Client: Which surface of the target does this nanobody cover?

Consultant: A mostly helical patch on an HTH cro/C1-type domain-containing protein from Labilibaculum, where alanine, leucine and methionine lie among charged side chains, next to a short loop.

Client: Here is the target: MQKKFNINDRLGNLKAKEGAALRKAIALMMGRTREHVSRILNAPEGSSKDFPSEVIIRLADFFECNPEDLYNTPPRPINKKELFNVEHD

And the starting nanobody: EVQLVESGGGLVQAGGSLRLFCAASGFNVSDYPTAWLRQAPGKRREWVALILESGKTFYADSVKDRFTISRDNAKNTVSLQMNSLKPEDTAIYFCARDSDDGWPLWGQGTQVTVSS

In silico complex, binder last:
């Protein structure tokens, strides 16, 4: 079964120290355990498990890609306000 | 034993600046990622800033370009420079480290109050 995210593959392509550091960072950003983060990273396609949008945006910035590129089946398009968290009138 | 102690909080007017410190004991700050989080009354704790072992930093959008996280290995501290403070920055600020048992370790926190 296809995974929901390709983030685990991207982390695995980093040097081991940097990959481990980024897994810890995700857990700290979420206020969750590394095990909790791992369960989301390994979620199958169709799962309701997800990361907060801020975490997705930061990972996308890190991997120099669009937020939707972190999903194997891209979600609905993210508009500019959601992507950059910019306040508009 | 592993401890984190936050300090440097206080009352400041909007537009002002404040520097928080996170003093670590029982481990070296350079060996672990460290985050600042904050919790306003009646709200969930939210992430503010992060510094990795490599020195790479990340910020929540709400504080980007106003806050700077840094690390002083000689003093074994992580600090948060907060500029252009707003009333919505009012919170208890915690520093946190990833734990070997999987749950984040954090201190008692330091209060920051920004008056309008």

Consultant: Numbering is sequential along each chain, not by an antibody scheme. All structures and mutation effects here are computed, not measured. Each round starts from the baseline, the best design so far.

Client: What does isoleucine in place of Pro33, in CDR1, do?

Consultant: Predicted binding stays about the same, so it is not kept. Proline rests on the target's Lys24 and Leu28, and isoleucine also reaches Ala21 and Ala25. However, binder Glu53 and Asp98 lose their salt bridges, which may offset the added packing.

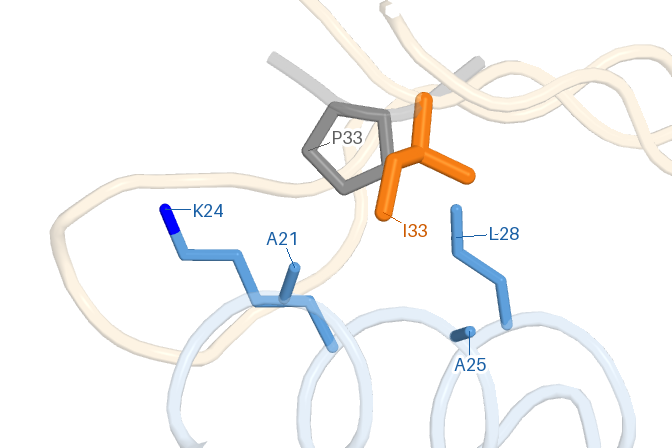
Isoleucine in place of Pro33, with the old side chain gray, the new one orange, and target Ala21, Lys24, Ala25 and Leu28 blue. Here and below, any dashes link polar atoms that lie close in one sampled model; a bond that most other predictions lack is treated as absent in the text.

Client: And lysine in place of Ala35, also in CDR1?

Consultant: That is predicted to impair binding. Alanine sits against target Leu28, whereas the variant cannot be placed reliably. A long, charged side chain probably fits poorly beside that leucine.

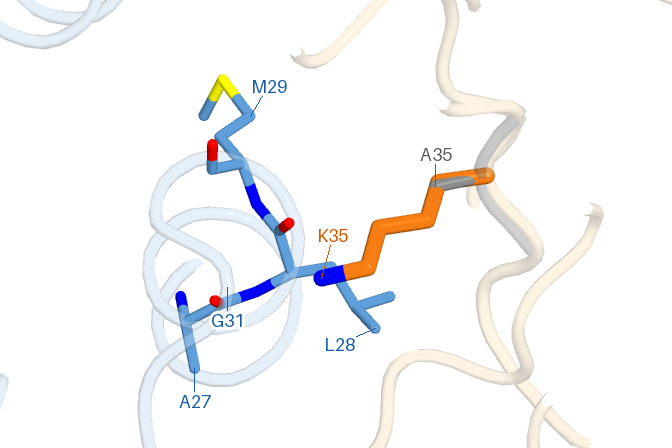
Lysine in place of Ala35, laid onto the earlier pose near target Ala27, Leu28, Met29 and Gly31.

Client: What about glycine in place of Pro33?

Consultant: The modelled interaction gets weaker, and no dependable pose emerges. Glycine has no side chain to cover target Lys24 and Leu28, and it may also loosen the loop.

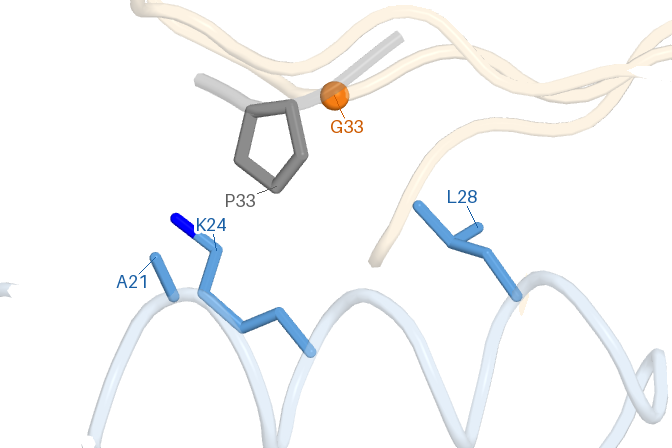
Glycine in place of Pro33, near target Ala21, Lys24 and Leu28.

Client: Suppose we combine glutamate in place of Pro33, threonine in place of Leu50, tyrosine in place of Ala96 and arginine in place of Ser99?

Consultant: This variant is predicted to bind worse, and its placement is uncertain. Polar groups replace the binder's nonpolar contacts with target Leu28, from Pro33, and Ala25, from Leu50 in CDR2. That could be costly, but no single mutation can be blamed.

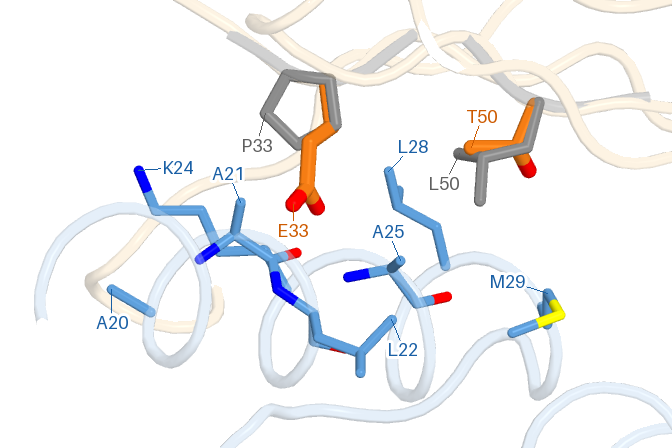
Glutamate in place of Pro33 and threonine in place of Leu50, laid onto the earlier pose near target Lys24, Ala25 and Leu28.

Client: How about isoleucine in place of Pro33, phenylalanine in place of Leu52 and serine in place of Trp103?

Consultant: Together they are predicted to improve binding, and this becomes the baseline. Isoleucine covers target Ala21 as well as Lys24 and Leu28. In CDR2, phenylalanine settles on target Ala21 and Ala25, which leucine only grazes; such small side chains plausibly leave room for a ring. In CDR3, serine gives up most of tryptophan's contact with target Thr33. The credit belongs to the set.

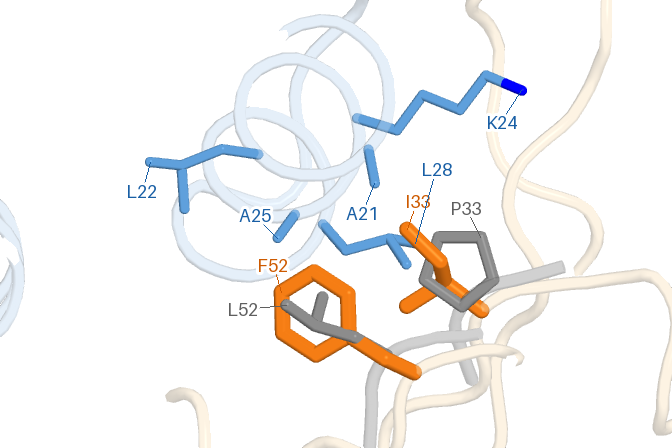
Isoleucine in place of Pro33 and phenylalanine in place of Leu52, near target Ala21, Lys24, Ala25 and Leu28.

Client: In CDR3, what of threonine in place of Arg97, arginine in place of Asp98 and tyrosine in place of Pro104?

Consultant: The modelled interaction gets far weaker, with no trustworthy pose. In the baseline, binder Asp98 forms a salt bridge with target Lys24, and Pro104 lies on target Leu28 and Arg32. Reversing a charge beside this basic patch may cause repulsion, though the other mutations could contribute.

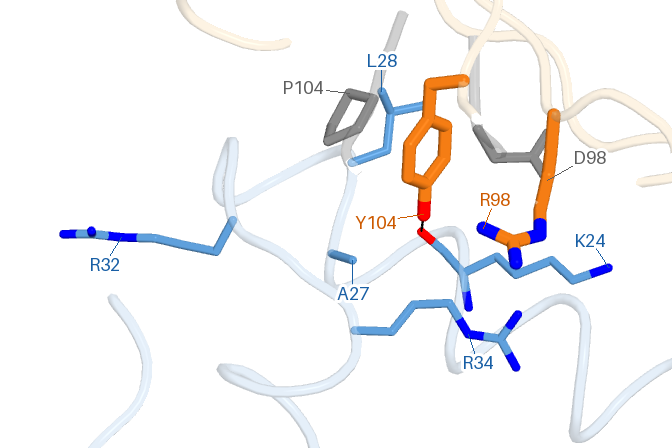
Arginine in place of Asp98 and tyrosine in place of Pro104, near target Lys24, Leu28, Arg32 and Arg34.

Client: And arginine in place of Ser99 alone?

Consultant: Predicted binding is essentially unchanged, so the baseline stands. This CDR3 position hydrogen-bonds to target Arg34 through its backbone, which either residue can supply.

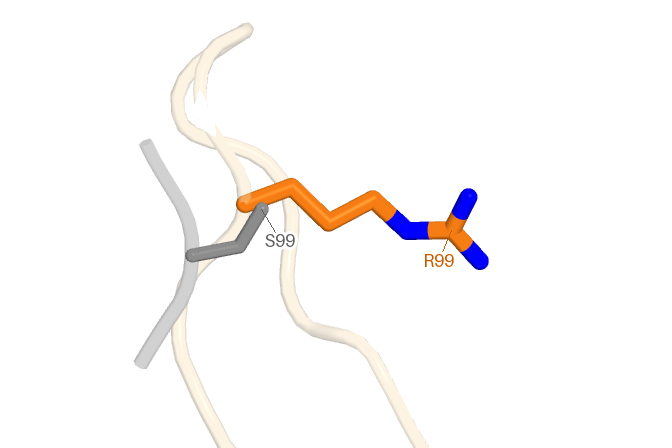
Arginine in place of Ser99, with no target residue near enough to draw.

Client: What happens with leucine in place of Pro104?

Consultant: The design is predicted to bind better, and leucine is carried forward. It keeps proline's contacts with target Leu28 and Arg32 and adds Gly31, although binder Asp98 slips off that target leucine. The longer, branched side chain seems to fill the space where the target's helix gives way to a loop.

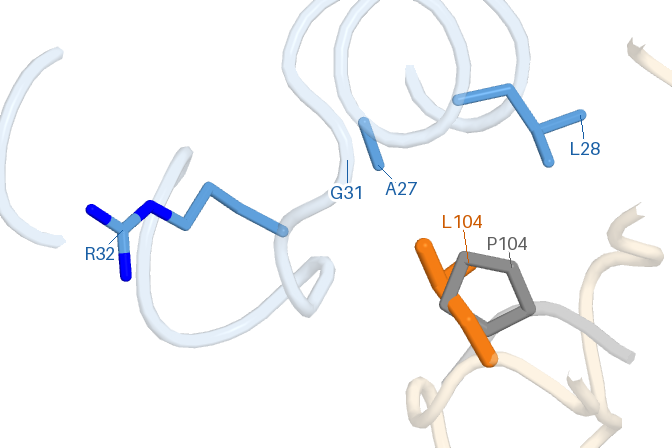
Leucine in place of Pro104, near target Ala27, Leu28, Gly31 and Arg32.

Client: And tryptophan in place of Phe58, in CDR2?

Consultant: The modelled interaction gets far stronger, making this the baseline. Phenylalanine has no consistent contact, while tryptophan lies against target Leu22, Met29 and Arg58. Its larger ring system probably spans a gap that phenylalanine cannot, covering nonpolar side chains and offering a flat face to the arginine.

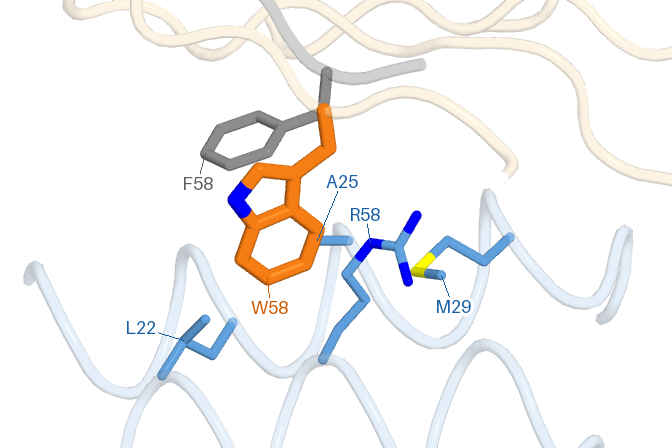
Tryptophan in place of Phe58, near target Leu22, Ala25, Met29 and Arg58.

Client: On this baseline, what does arginine in place of Ser99 do?

Consultant: It makes no appreciable difference to predicted binding and is left out. The backbone bond to target Arg34 persists, and the longer side chain finds no new partner.

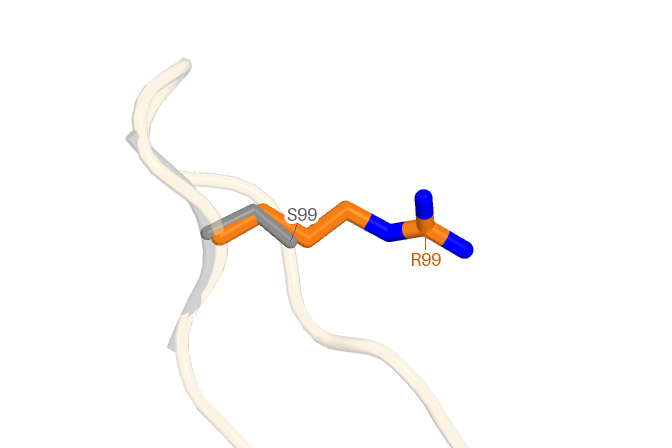
Arginine in place of Ser99, with no target residue within drawing range.

Client: What about isoleucine in place of Val29, in CDR1?

Consultant: The modelled interaction holds level, so valine stays. Neither residue keeps in contact with the target, which likely leaves the extra carbon nothing to contribute.

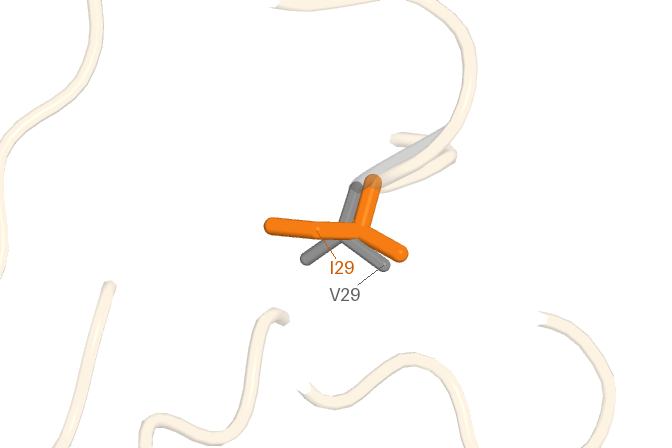
Isoleucine in place of Val29, with no target residue close enough to show.

Client: Now take isoleucine in place of Val29, arginine in place of Trp58, arginine in place of Ser99 and threonine in place of Ser103.

Consultant: That combination is predicted to impair binding. Threonine gains packing on target Thr33, but arginine at binder position 58 loses tryptophan's contacts with target Leu22, Met29 and Arg58. That loss is the likeliest cause, perhaps compounded by bringing positive charges together, although this round does not isolate it.

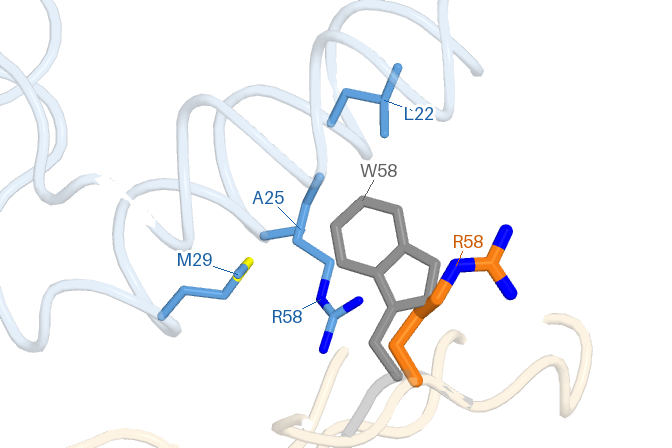
Arginine in place of Trp58, near target Leu22, Ala25, Met29 and Arg58.

Client: And threonine in place of Ser103 by itself?

Consultant: It is predicted to bind about as well, and serine remains. Here either residue only brushes target Thr33, so the added methyl group appears to bury little.

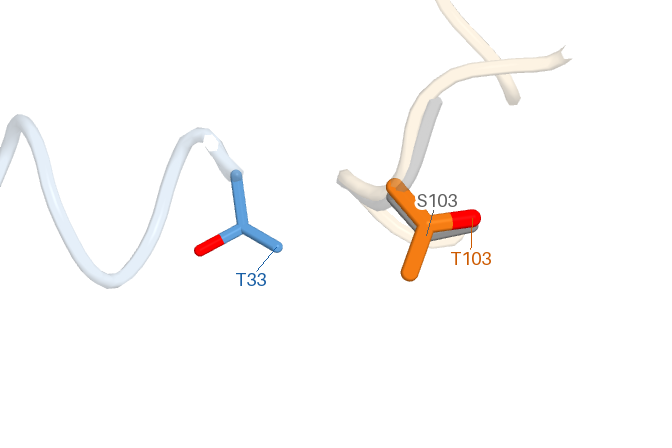
Threonine in place of Ser103, beside target Thr33.

Client: What of phenylalanine in place of Ile33, threonine in place of Ala35, tyrosine in place of Glu53 and phenylalanine in place of Ala96?

Consultant: This design is predicted to bind far worse. The nanobody shifts, with its position 33 leaving target Lys24 and Leu28, and its Ser99 and Asp100 losing their backbone bonds to target Arg34. Tyrosine reaches target Lys17, Glu18 and Ala21, and CDR2 meets target Phe62, yet these contacts do not compensate. The added bulk may push the binder out of its seat.

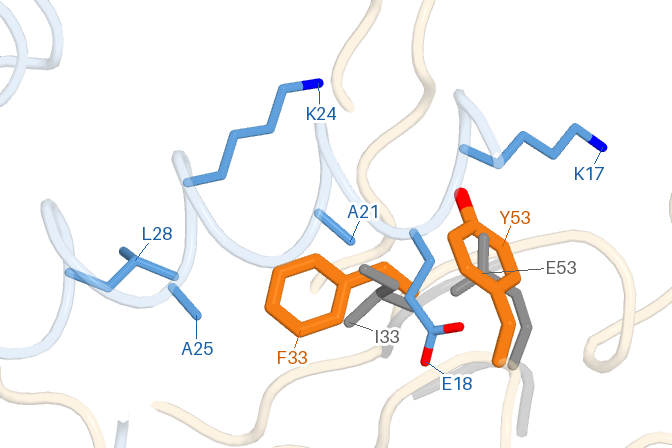
Phenylalanine in place of Ile33 and tyrosine in place of Glu53, with the old binder laid onto the new pose near target Lys17, Glu18, Ala21 and Ala25.

Client: How does serine in place of Tyr59, in CDR2, fare?

Consultant: Predicted binding hardly moves, and tyrosine stays. The hydrogen bond to target Arg58 comes from the binder's backbone and survives the mutation, suggesting that the ring matters little here.

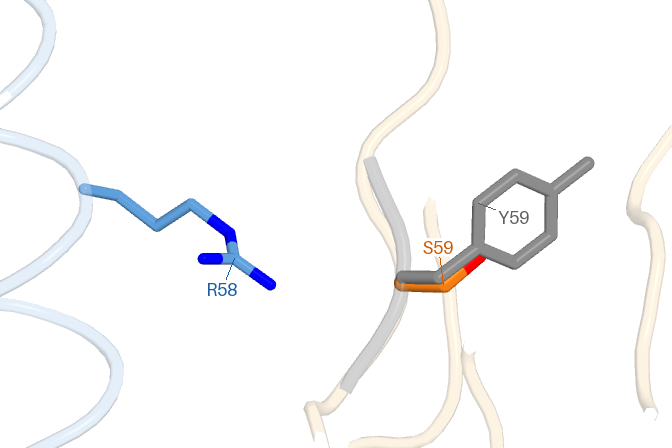
Serine in place of Tyr59, beside target Arg58.

Client: And valine in place of Asp98, valine in place of Asp100 and alanine in place of Gly102, all in CDR3?

Consultant: They are predicted to impair binding severely. Target Arg34 loses its salt bridge to binder Asp98 and its hydrogen bonds to the backbones of Asp100 and Gly102. The pose changes, taking binder Val100 to target Lys17 and Ala20 and lifting binder Ile33 and Ala35 off target Leu28. The acidic, flexible loop seems to help position the whole nanobody, but the mutations' separate effects are unknown.

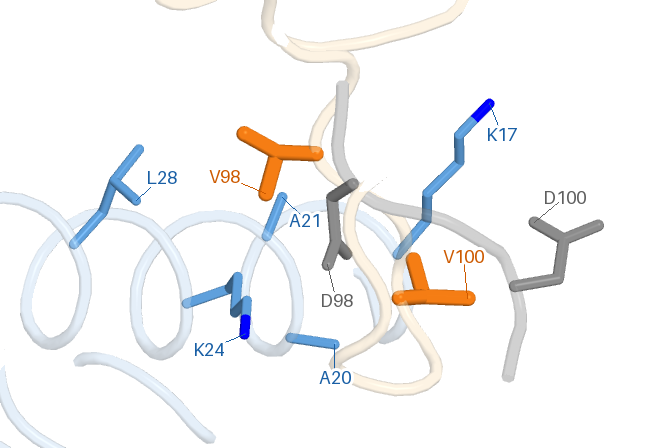
Valine in place of both Asp98 and Asp100, with the old binder laid onto the new pose near target Lys17, Ala20, Lys24 and Leu28.

Client: What about threonine in place of Asn28, arginine in place of Lys56, threonine in place of Ala96 and arginine in place of Ser99?

Consultant: The modelled interaction gets stronger, and all four join the baseline. In CDR3, Thr96 presses on target Leu28, which alanine only skims. In CDR2, Arg56 just reaches target Phe62, where lysine has no lasting contact. Binder position 28 stays off the target, and position 99 keeps its backbone bond. Fuller packing at position 96 is a plausible explanation, but it is not tested alone.

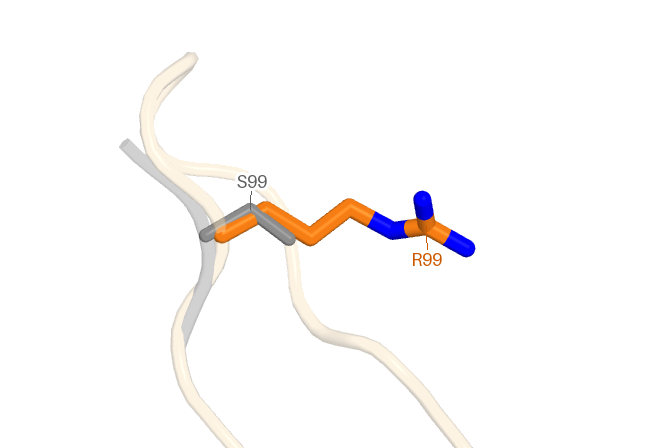
Arginine in place of Ser99, with no target residue near enough to appear.

Client: And valine in place of Phe52?

Consultant: That variant is predicted to bind far worse. Phenylalanine covers target Ala21, Leu22 and Ala25, while valine makes no stable contact, presumably being too short. The binder's framework Trp47 also loses its packing against target Glu54.

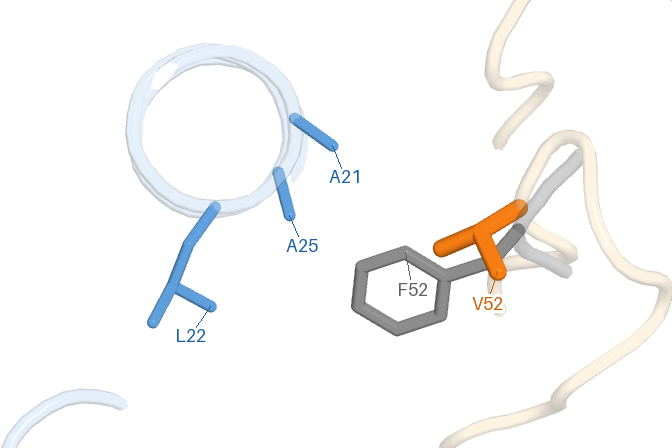
Valine in place of Phe52, near target Ala21, Leu22 and Ala25.

Client: What comes of isoleucine in place of Thr28, isoleucine in place of Thr34, methionine in place of Trp58 and proline in place of Asp100?

Consultant: The modelled interaction gets weaker. The CDR1 positions remain off the target, and the hydrogen bond from position 100 to target Arg34 survives. Methionine merely grazes target Leu22 and misses Met29 and Arg58, while binder Trp47 and Phe52 lose some packing too. Removing the tryptophan is again the main suspect, though not a proven one.

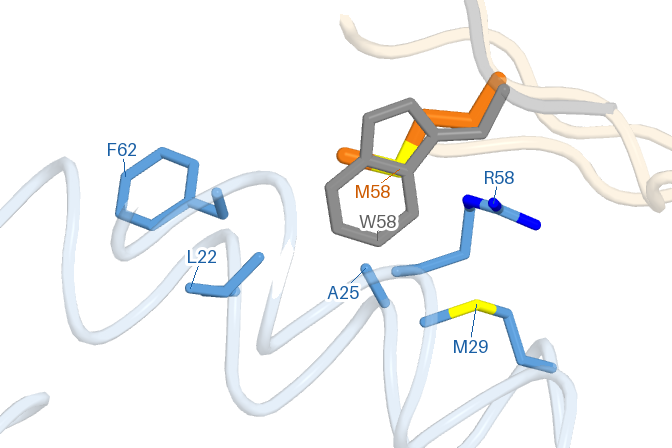
Methionine in place of Trp58, near target Leu22, Ala25, Met29, Arg58 and Phe62.

Client: Which design comes out best overall?

Consultant: The baseline from round seventeen, which is predicted to bind far better than the start and has a confidently modelled interface. Its new residues are Thr28, Ile33, Phe52, Arg56, Trp58, Thr96, Arg99, Ser103 and Leu104.

Its sequence is: EVQLVESGGGLVQAGGSLRLFCAASGFTVSDYITAWLRQAPGKRREWVALIFESGRTWYADSVKDRFTISRDNAKNTVSLQMNSLKPEDTAIYFCTRDRDDGSLLWGQGTQVTVSS

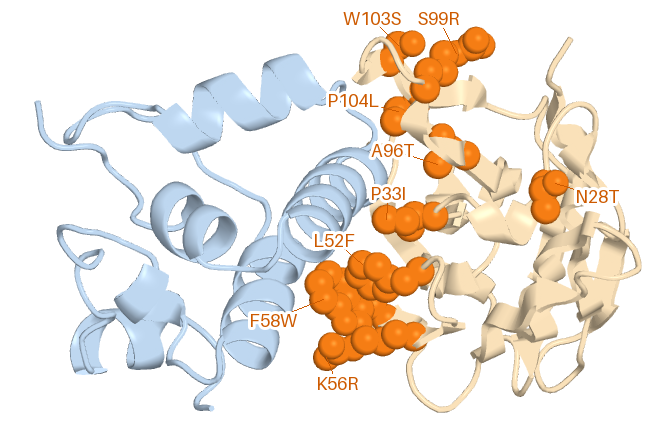
The whole final complex, with the target pale blue, the binder pale orange and side chains that differ from the start as orange spheres.

Client: So what does this target want from a binder?

Consultant: The predictions favor large aromatic side chains in CDR2: Phe52 over target Ala21, Leu22 and Ala25, and Trp58 against target Leu22, Met29 and Arg58. Around target Leu28 they favor moderately sized, branched residues, namely binder Ile33, Thr96 and Leu104, though only the leucine shows a gain on its own.

Polar contacts border that packing. The binder's backbone at positions 99, 100 and 102 holds target Arg34, while binder Asp61 and the backbone of Tyr59 engage target Arg58, alongside packing from framework Trp47. Binder positions 29, 59, 99 and 103 tolerate the single mutations tried.

The predictions argue against glycine at binder position 33, lysine at 35, and giving up the large rings at 52 or 58. With less certainty, since those mutations come in groups, they also disfavor removing the acidic character of CDR3 or crowding target Leu28 with bulky aromatics.